Designing a nanobody against an alpha-L-rhamnosidase C-terminal domain protein

The target is an Acidobacteriota protein containing an alpha-L-rhamnosidase C-terminal domain. Its site is a patch of strands and adjoining loops.

Target sequence, possibly a single domain: MLRLVAGIRPAAPQFSEIVIEPHLGHLQNVTATMPHPKGRIDVSYTAQSGGGTSAKIAVPEGVPARLIWKGRTYSLRSGAQTLQLP

Starting nanobody: QVQLVESGGGLVQAGGSLRLSCAVSGRTFSRIDMGWFRQAPGKEREFVAGISSGNGLTYVADSAKGRFTISRDNAKNSVYLQMDSLKPEDTALYYCAAFAGDVAYEVGNEDGYDYWGQGTQVTVSS

Numbering is sequential along each chain. Every structure and binding outcome here is computed rather than measured.

Initially, the binder's CDR3 residues Y105 and V107 pair backbone to backbone with target S75 and T73, while binder D33 and E106 form salt bridges with target R77 and R72, respectively. Each variant mutates the working design, the best nanobody so far.

1. Would I regret ordering A to S at position 104? Probably; predicted binding gets worse. Both side chains rest against target L76 and L83, so the likely cost is placing a polar hydroxyl on a greasy patch.

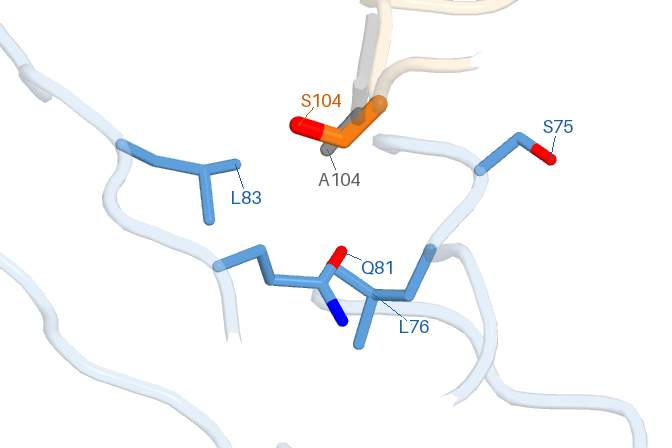
A to S at position 104 near target L76 and L83, with the old side chain gray, the new one orange and target residues blue. Dashes in these pictures mark polar contacts in a single prediction; the description keeps to bonds found in a majority of the models.

2. Does N to G at position 55, with L to E at 57, leave the target bound more firmly? Yes, in the prediction, and both CDR2 mutations are kept. Position 55 has no steady contact either way. Residue 57 stays against target P64 but trades packing on E17 for a salt bridge with R66, while binder Y105 gains contact with target R77. The bridge may help, though neither mutation is tested alone.

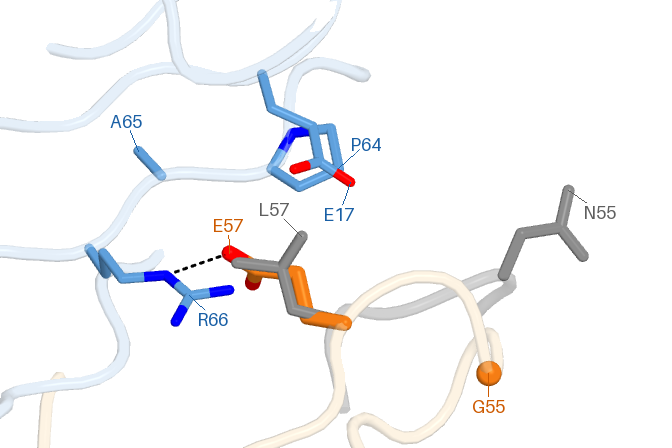
L to E at position 57 and N to G at 55, with target E17, P64 and R66.

3. Briefly: what do E to W at position 57, A to H at 104 and Y to Q at 105 do to binding? They are predicted to impair it severely. The old residues touch target P64, R66, S75 to R77 and L83. The variant cannot be placed reliably, so contacts cannot identify the culprit.

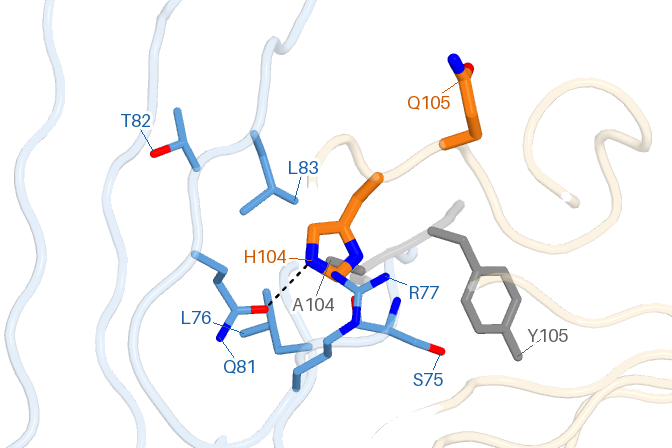
A to H at position 104 and Y to Q at 105, with target S75, L76, R77 and L83.

4. Which does G to R at position 54 give, a stronger binder or a weaker one? A stronger one, as modelled, and it becomes the working design. The glycine has no steady contact, whereas the arginine lies against target R77, and binder T58 gains a backbone hydrogen bond to target R66. These gains presumably outweigh bringing two positive charges together.

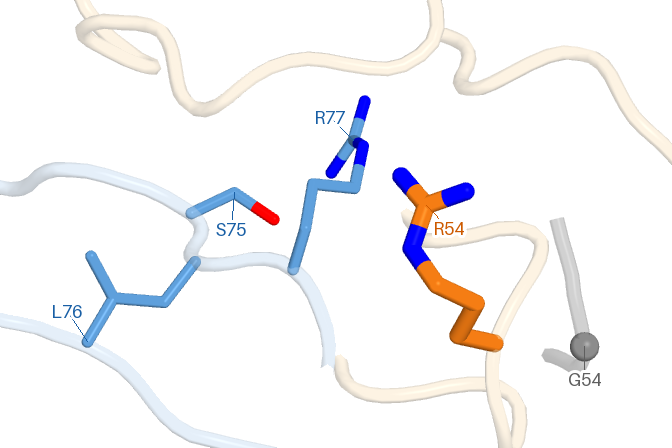
G to R at position 54, with target S75, L76 and R77.

5. Would I regret ordering Y to R at position 59 with D to E at 102? Very likely; predicted binding is far worse. Binder Y59 contacts target R66 and T73 and hydrogen-bonds to S75, but arginine only grazes T73. Residue 102 loses its salt bridge to target R77, and binder T58 its hydrogen bond. New packing by binder R54 and E57 apparently cannot compensate.

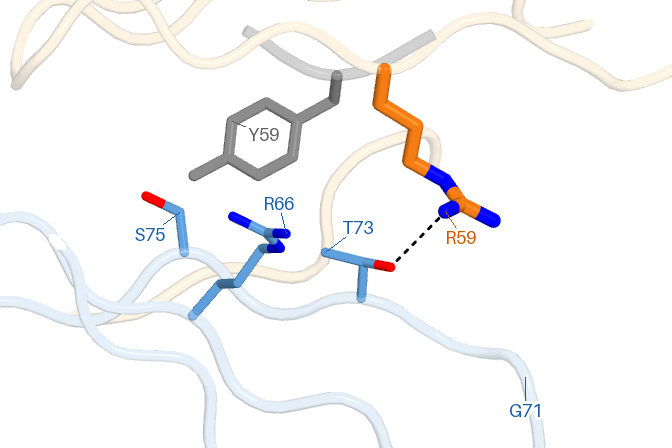
Y to R at position 59, with target R66, T73 and S75.

6. I'm curious: does E to Q at position 57 hold the target more firmly? No, about as firmly in the prediction, so E57 stays. Glutamine gives up the salt bridge with target R66 but replaces a like-charge encounter with target E17 by a hydrogen bond. The effects plausibly cancel, suggesting that the bridge is dispensable.

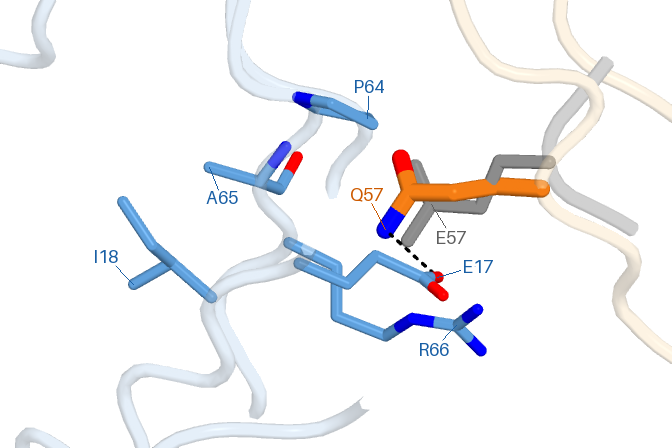
E to Q at position 57, with target E17, P64 and R66.

7. Briefly: S to T at position 52 and binding? The mutation impairs predicted binding. Either CDR2 residue merely brushes target S75, but binder T58 loses its bond to target R66. The added methyl may nudge the loop.

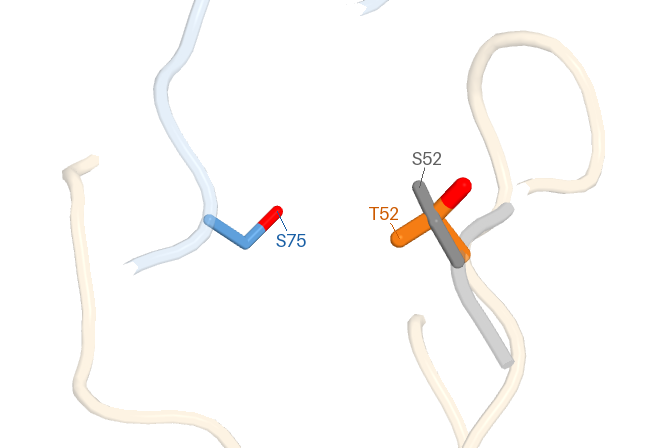
S to T at position 52, with target S75.

8. Is the variant with N to D at position 109 stronger or weaker? Neither; it is predicted to bind about equally and is not kept. This CDR3 position makes no lasting contact either way, and binder G101 loses its backbone hydrogen bond to target R77 at no evident cost.

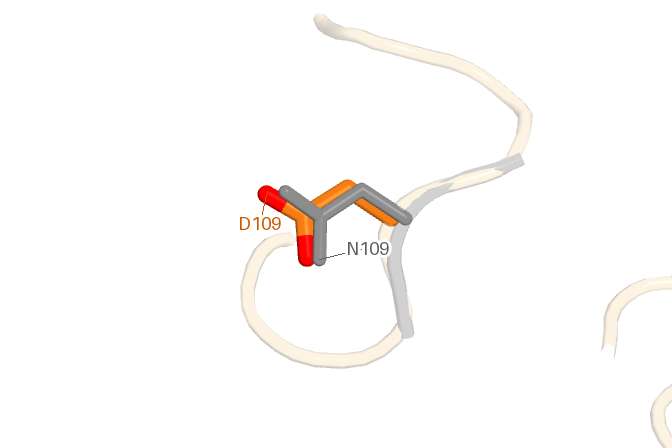
N to D at position 109, with no target residue near enough to draw.

9. Would I regret ordering E to L at position 57, G to A at 101 and V to F at 103? Probably; computed binding worsens. Positions 101 and 103 keep their backbone hydrogen bonds to target R77. Leucine touches target E17 and P64 but offers no polar partner to E17 or R66, a plausible cause that this combination does not isolate.

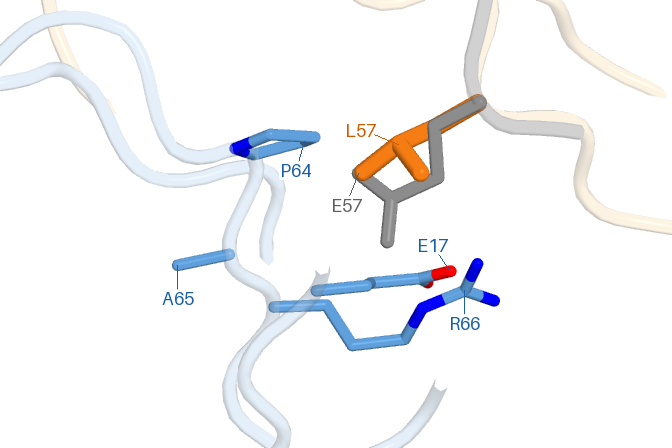
E to L at position 57, with target E17, P64 and R66.

10. Does D to P at position 102 leave the target bound more firmly? No, far less firmly, as modelled. A salt bridge with target R77 gives way to a backbone hydrogen bond, and binder T58 loses its bond to target R66. Proline removes the charge and restricts the CDR3 backbone, and either could matter.

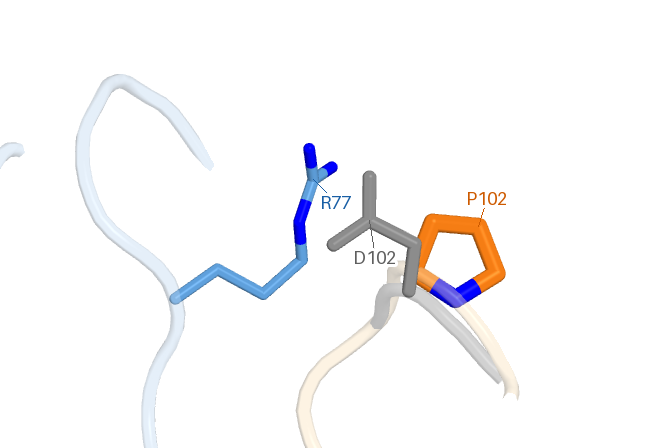
D to P at position 102, with target R77.

11. In short: E to Y at position 57 and binding? Predicted binding falls sharply. Tyrosine lies against target E17 and R66 and hydrogen-bonds to R66, but the salt bridge, the target P64 contact and binder T58's bond disappear. Since neutral glutamine is tolerated, the ring's bulk is a likelier problem than the lost charge.

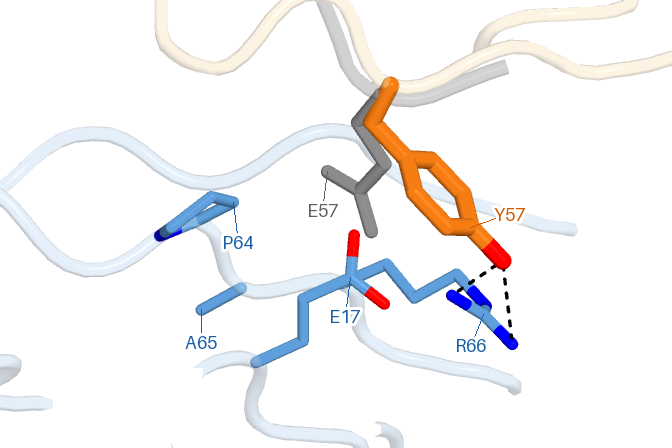
E to Y at position 57, with target E17, P64 and R66.

12. Which describes the variant with I to L at position 32, G to D at 56 and G to A at 112: stronger or weaker? Stronger, by prediction, and all three join the working design. Binder D56 gains packing against target P64, while positions 32 and 112 still lack steady contacts. Binder G101's bond to target R77 and V107's packing on target T73 are lost. The new contact may contribute, but so may subtle changes in loop shape.

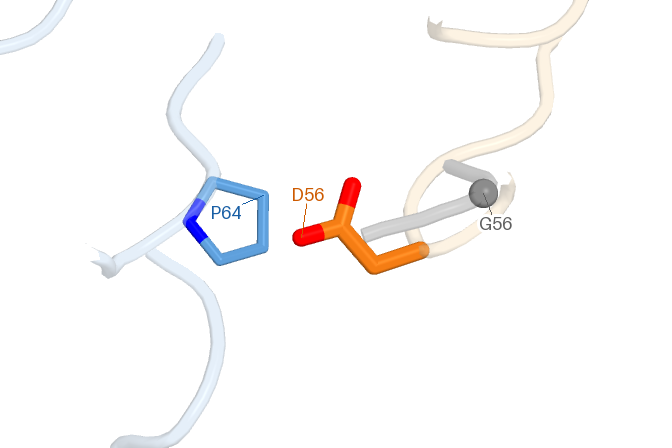
G to D at position 56, with target P64.

13. Would I regret ordering V to Y at position 103, Y to F at 105 and V to N at 107? Very likely; predicted binding is much worse. Binder V103 only skims target R77, but Y105 and V107 pair with the target strand at S75 and T73. No reliable arrangement emerges for the variant, so disruption of that pairing remains a guess.

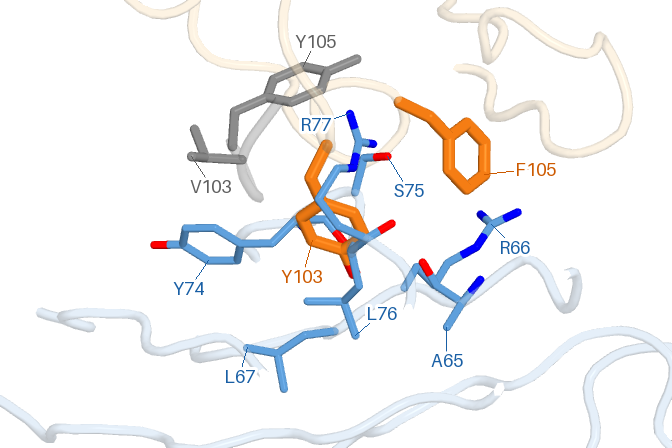
Y to F at position 105 and V to Y at 103, overlaid on the earlier pose near target Y74 to R77.

14. Do Y to W at position 59, D to K at 102 and V to D at 103 give a firmer hold? No, a far weaker one is predicted, and the nanobody sits differently. Residue 59 leaves target R66, T73 and S75 for S54, T82 and Q84. Residues 102 and 103 both abandon light contact with target R77: lysine grazes target P86, and aspartate meets target R72 and Y74. The rearrangement obscures each mutation's share.

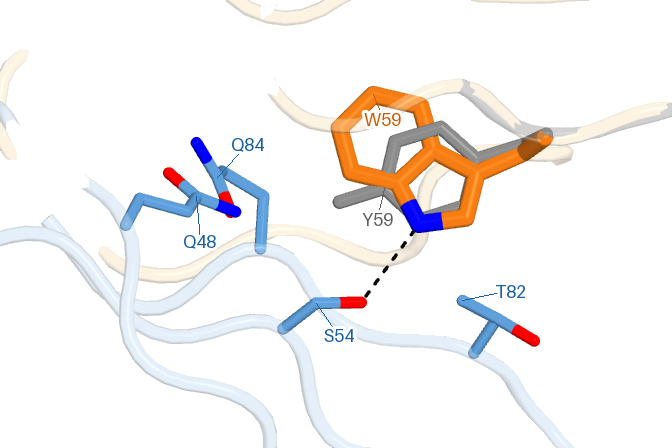
Y to W at position 59 near target S54, T82 and Q84, with the old binder overlaid on the variant's pose.

15. Briefly: Y to V at position 59 and binding? Modelled binding weakens. Valine still touches target T73 but loses R66 and S75, and binder T58's bond goes too. Despite contacts regained by binder V103 and V107, this position seems to need tyrosine's reach and perhaps its hydroxyl.

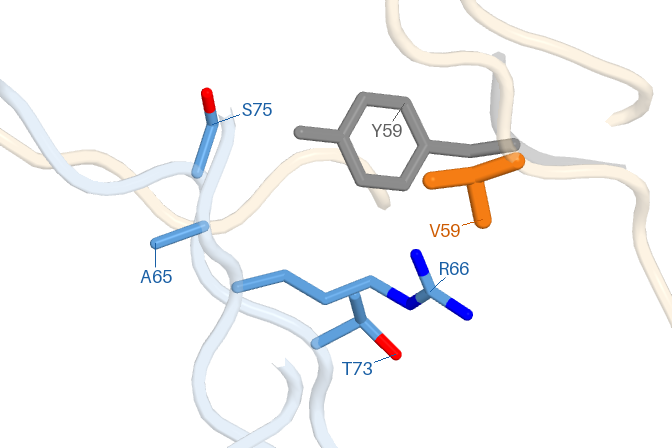
Y to V at position 59, with target R66, T73 and S75.

16. Do E to R at position 57, F to L at 99 and E to D at 106 make a stronger binder or a weaker one? A much weaker one, by prediction, with no dependable placement. Binder F99 hardly reaches target R77, whereas binder E57 and E106 form salt bridges with target R66 and R72. Reversing one charge and shortening the other side chain may undermine both.

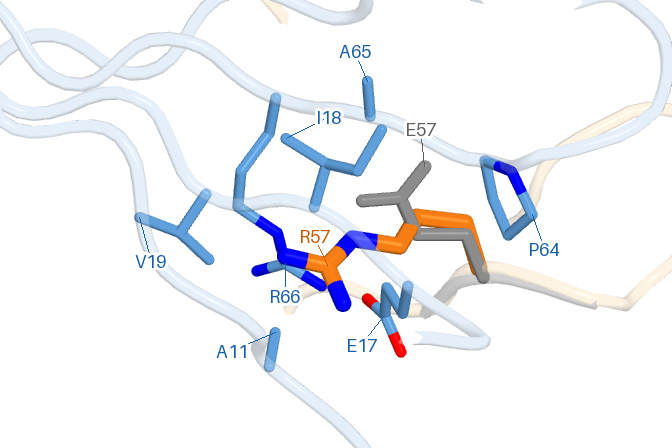
E to R at position 57, overlaid on the earlier pose near target E17, P64 and R66.

17. Would I regret ordering E to R at position 57, V to S at 103 and Y to F at 105? Probably; predicted binding declines. Arginine loses the bridge to target R66, though it contacts E17 and P64 and hydrogen-bonds to the A65 backbone. Binder F105 keeps the strand pairing, and binder residues 101 to 103 gain backbone bonds to target R77. A positive charge near target R66 may hurt, but the contacts do not settle it.

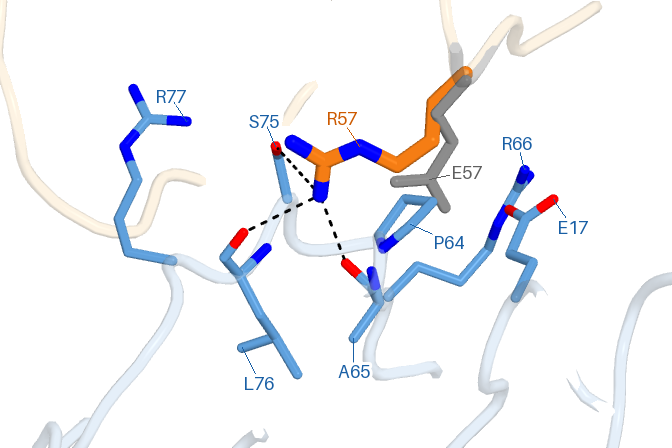
E to R at position 57, with target E17, P64, A65 and R66.

The best design is variant 12, predicted to bind far better than the start. It carries L32, R54, G55, D56, E57 and A112.

Final sequence: QVQLVESGGGLVQAGGSLRLSCAVSGRTFSRLDMGWFRQAPGKEREFVAGISSRGDETYVADSAKGRFTISRDNAKNSVYLQMDSLKPEDTALYYCAAFAGDVAYEVGNEDAYDYWGQGTQVTVSS

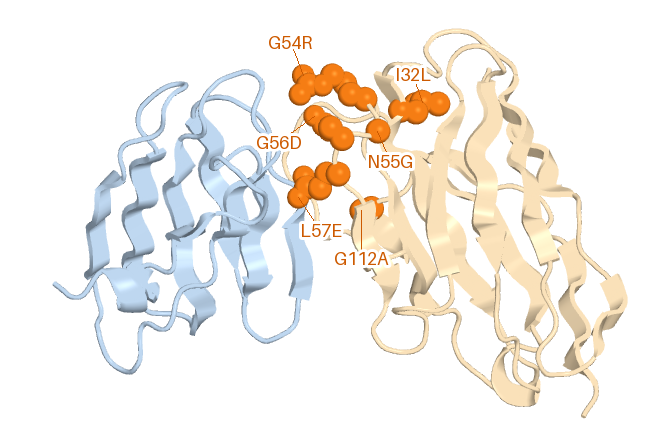
The final complex, with the target pale blue, the binder pale orange and side chains that differ from the start as orange spheres.

The predictions favor a binder whose CDR3 backbone pairs with target S75 and T73 through positions 105 and 107, with a small nonpolar residue at 104 against target L76 and L83. Acidic side chains at 33, 57 and 106 meet target R77, R66 and R72, respectively, although glutamine serves about as well at 57. In CDR2, they favor serine at 52, arginine at 54, tyrosine at 59 and possibly aspartate at 56 against target P64. Binder T58's backbone bond to target R66 looks worth preserving, since its loss repeatedly accompanies weaker predicted binding. The predictions argue against a bulky ring at 57, valine at 59, proline at 102 and serine at 104.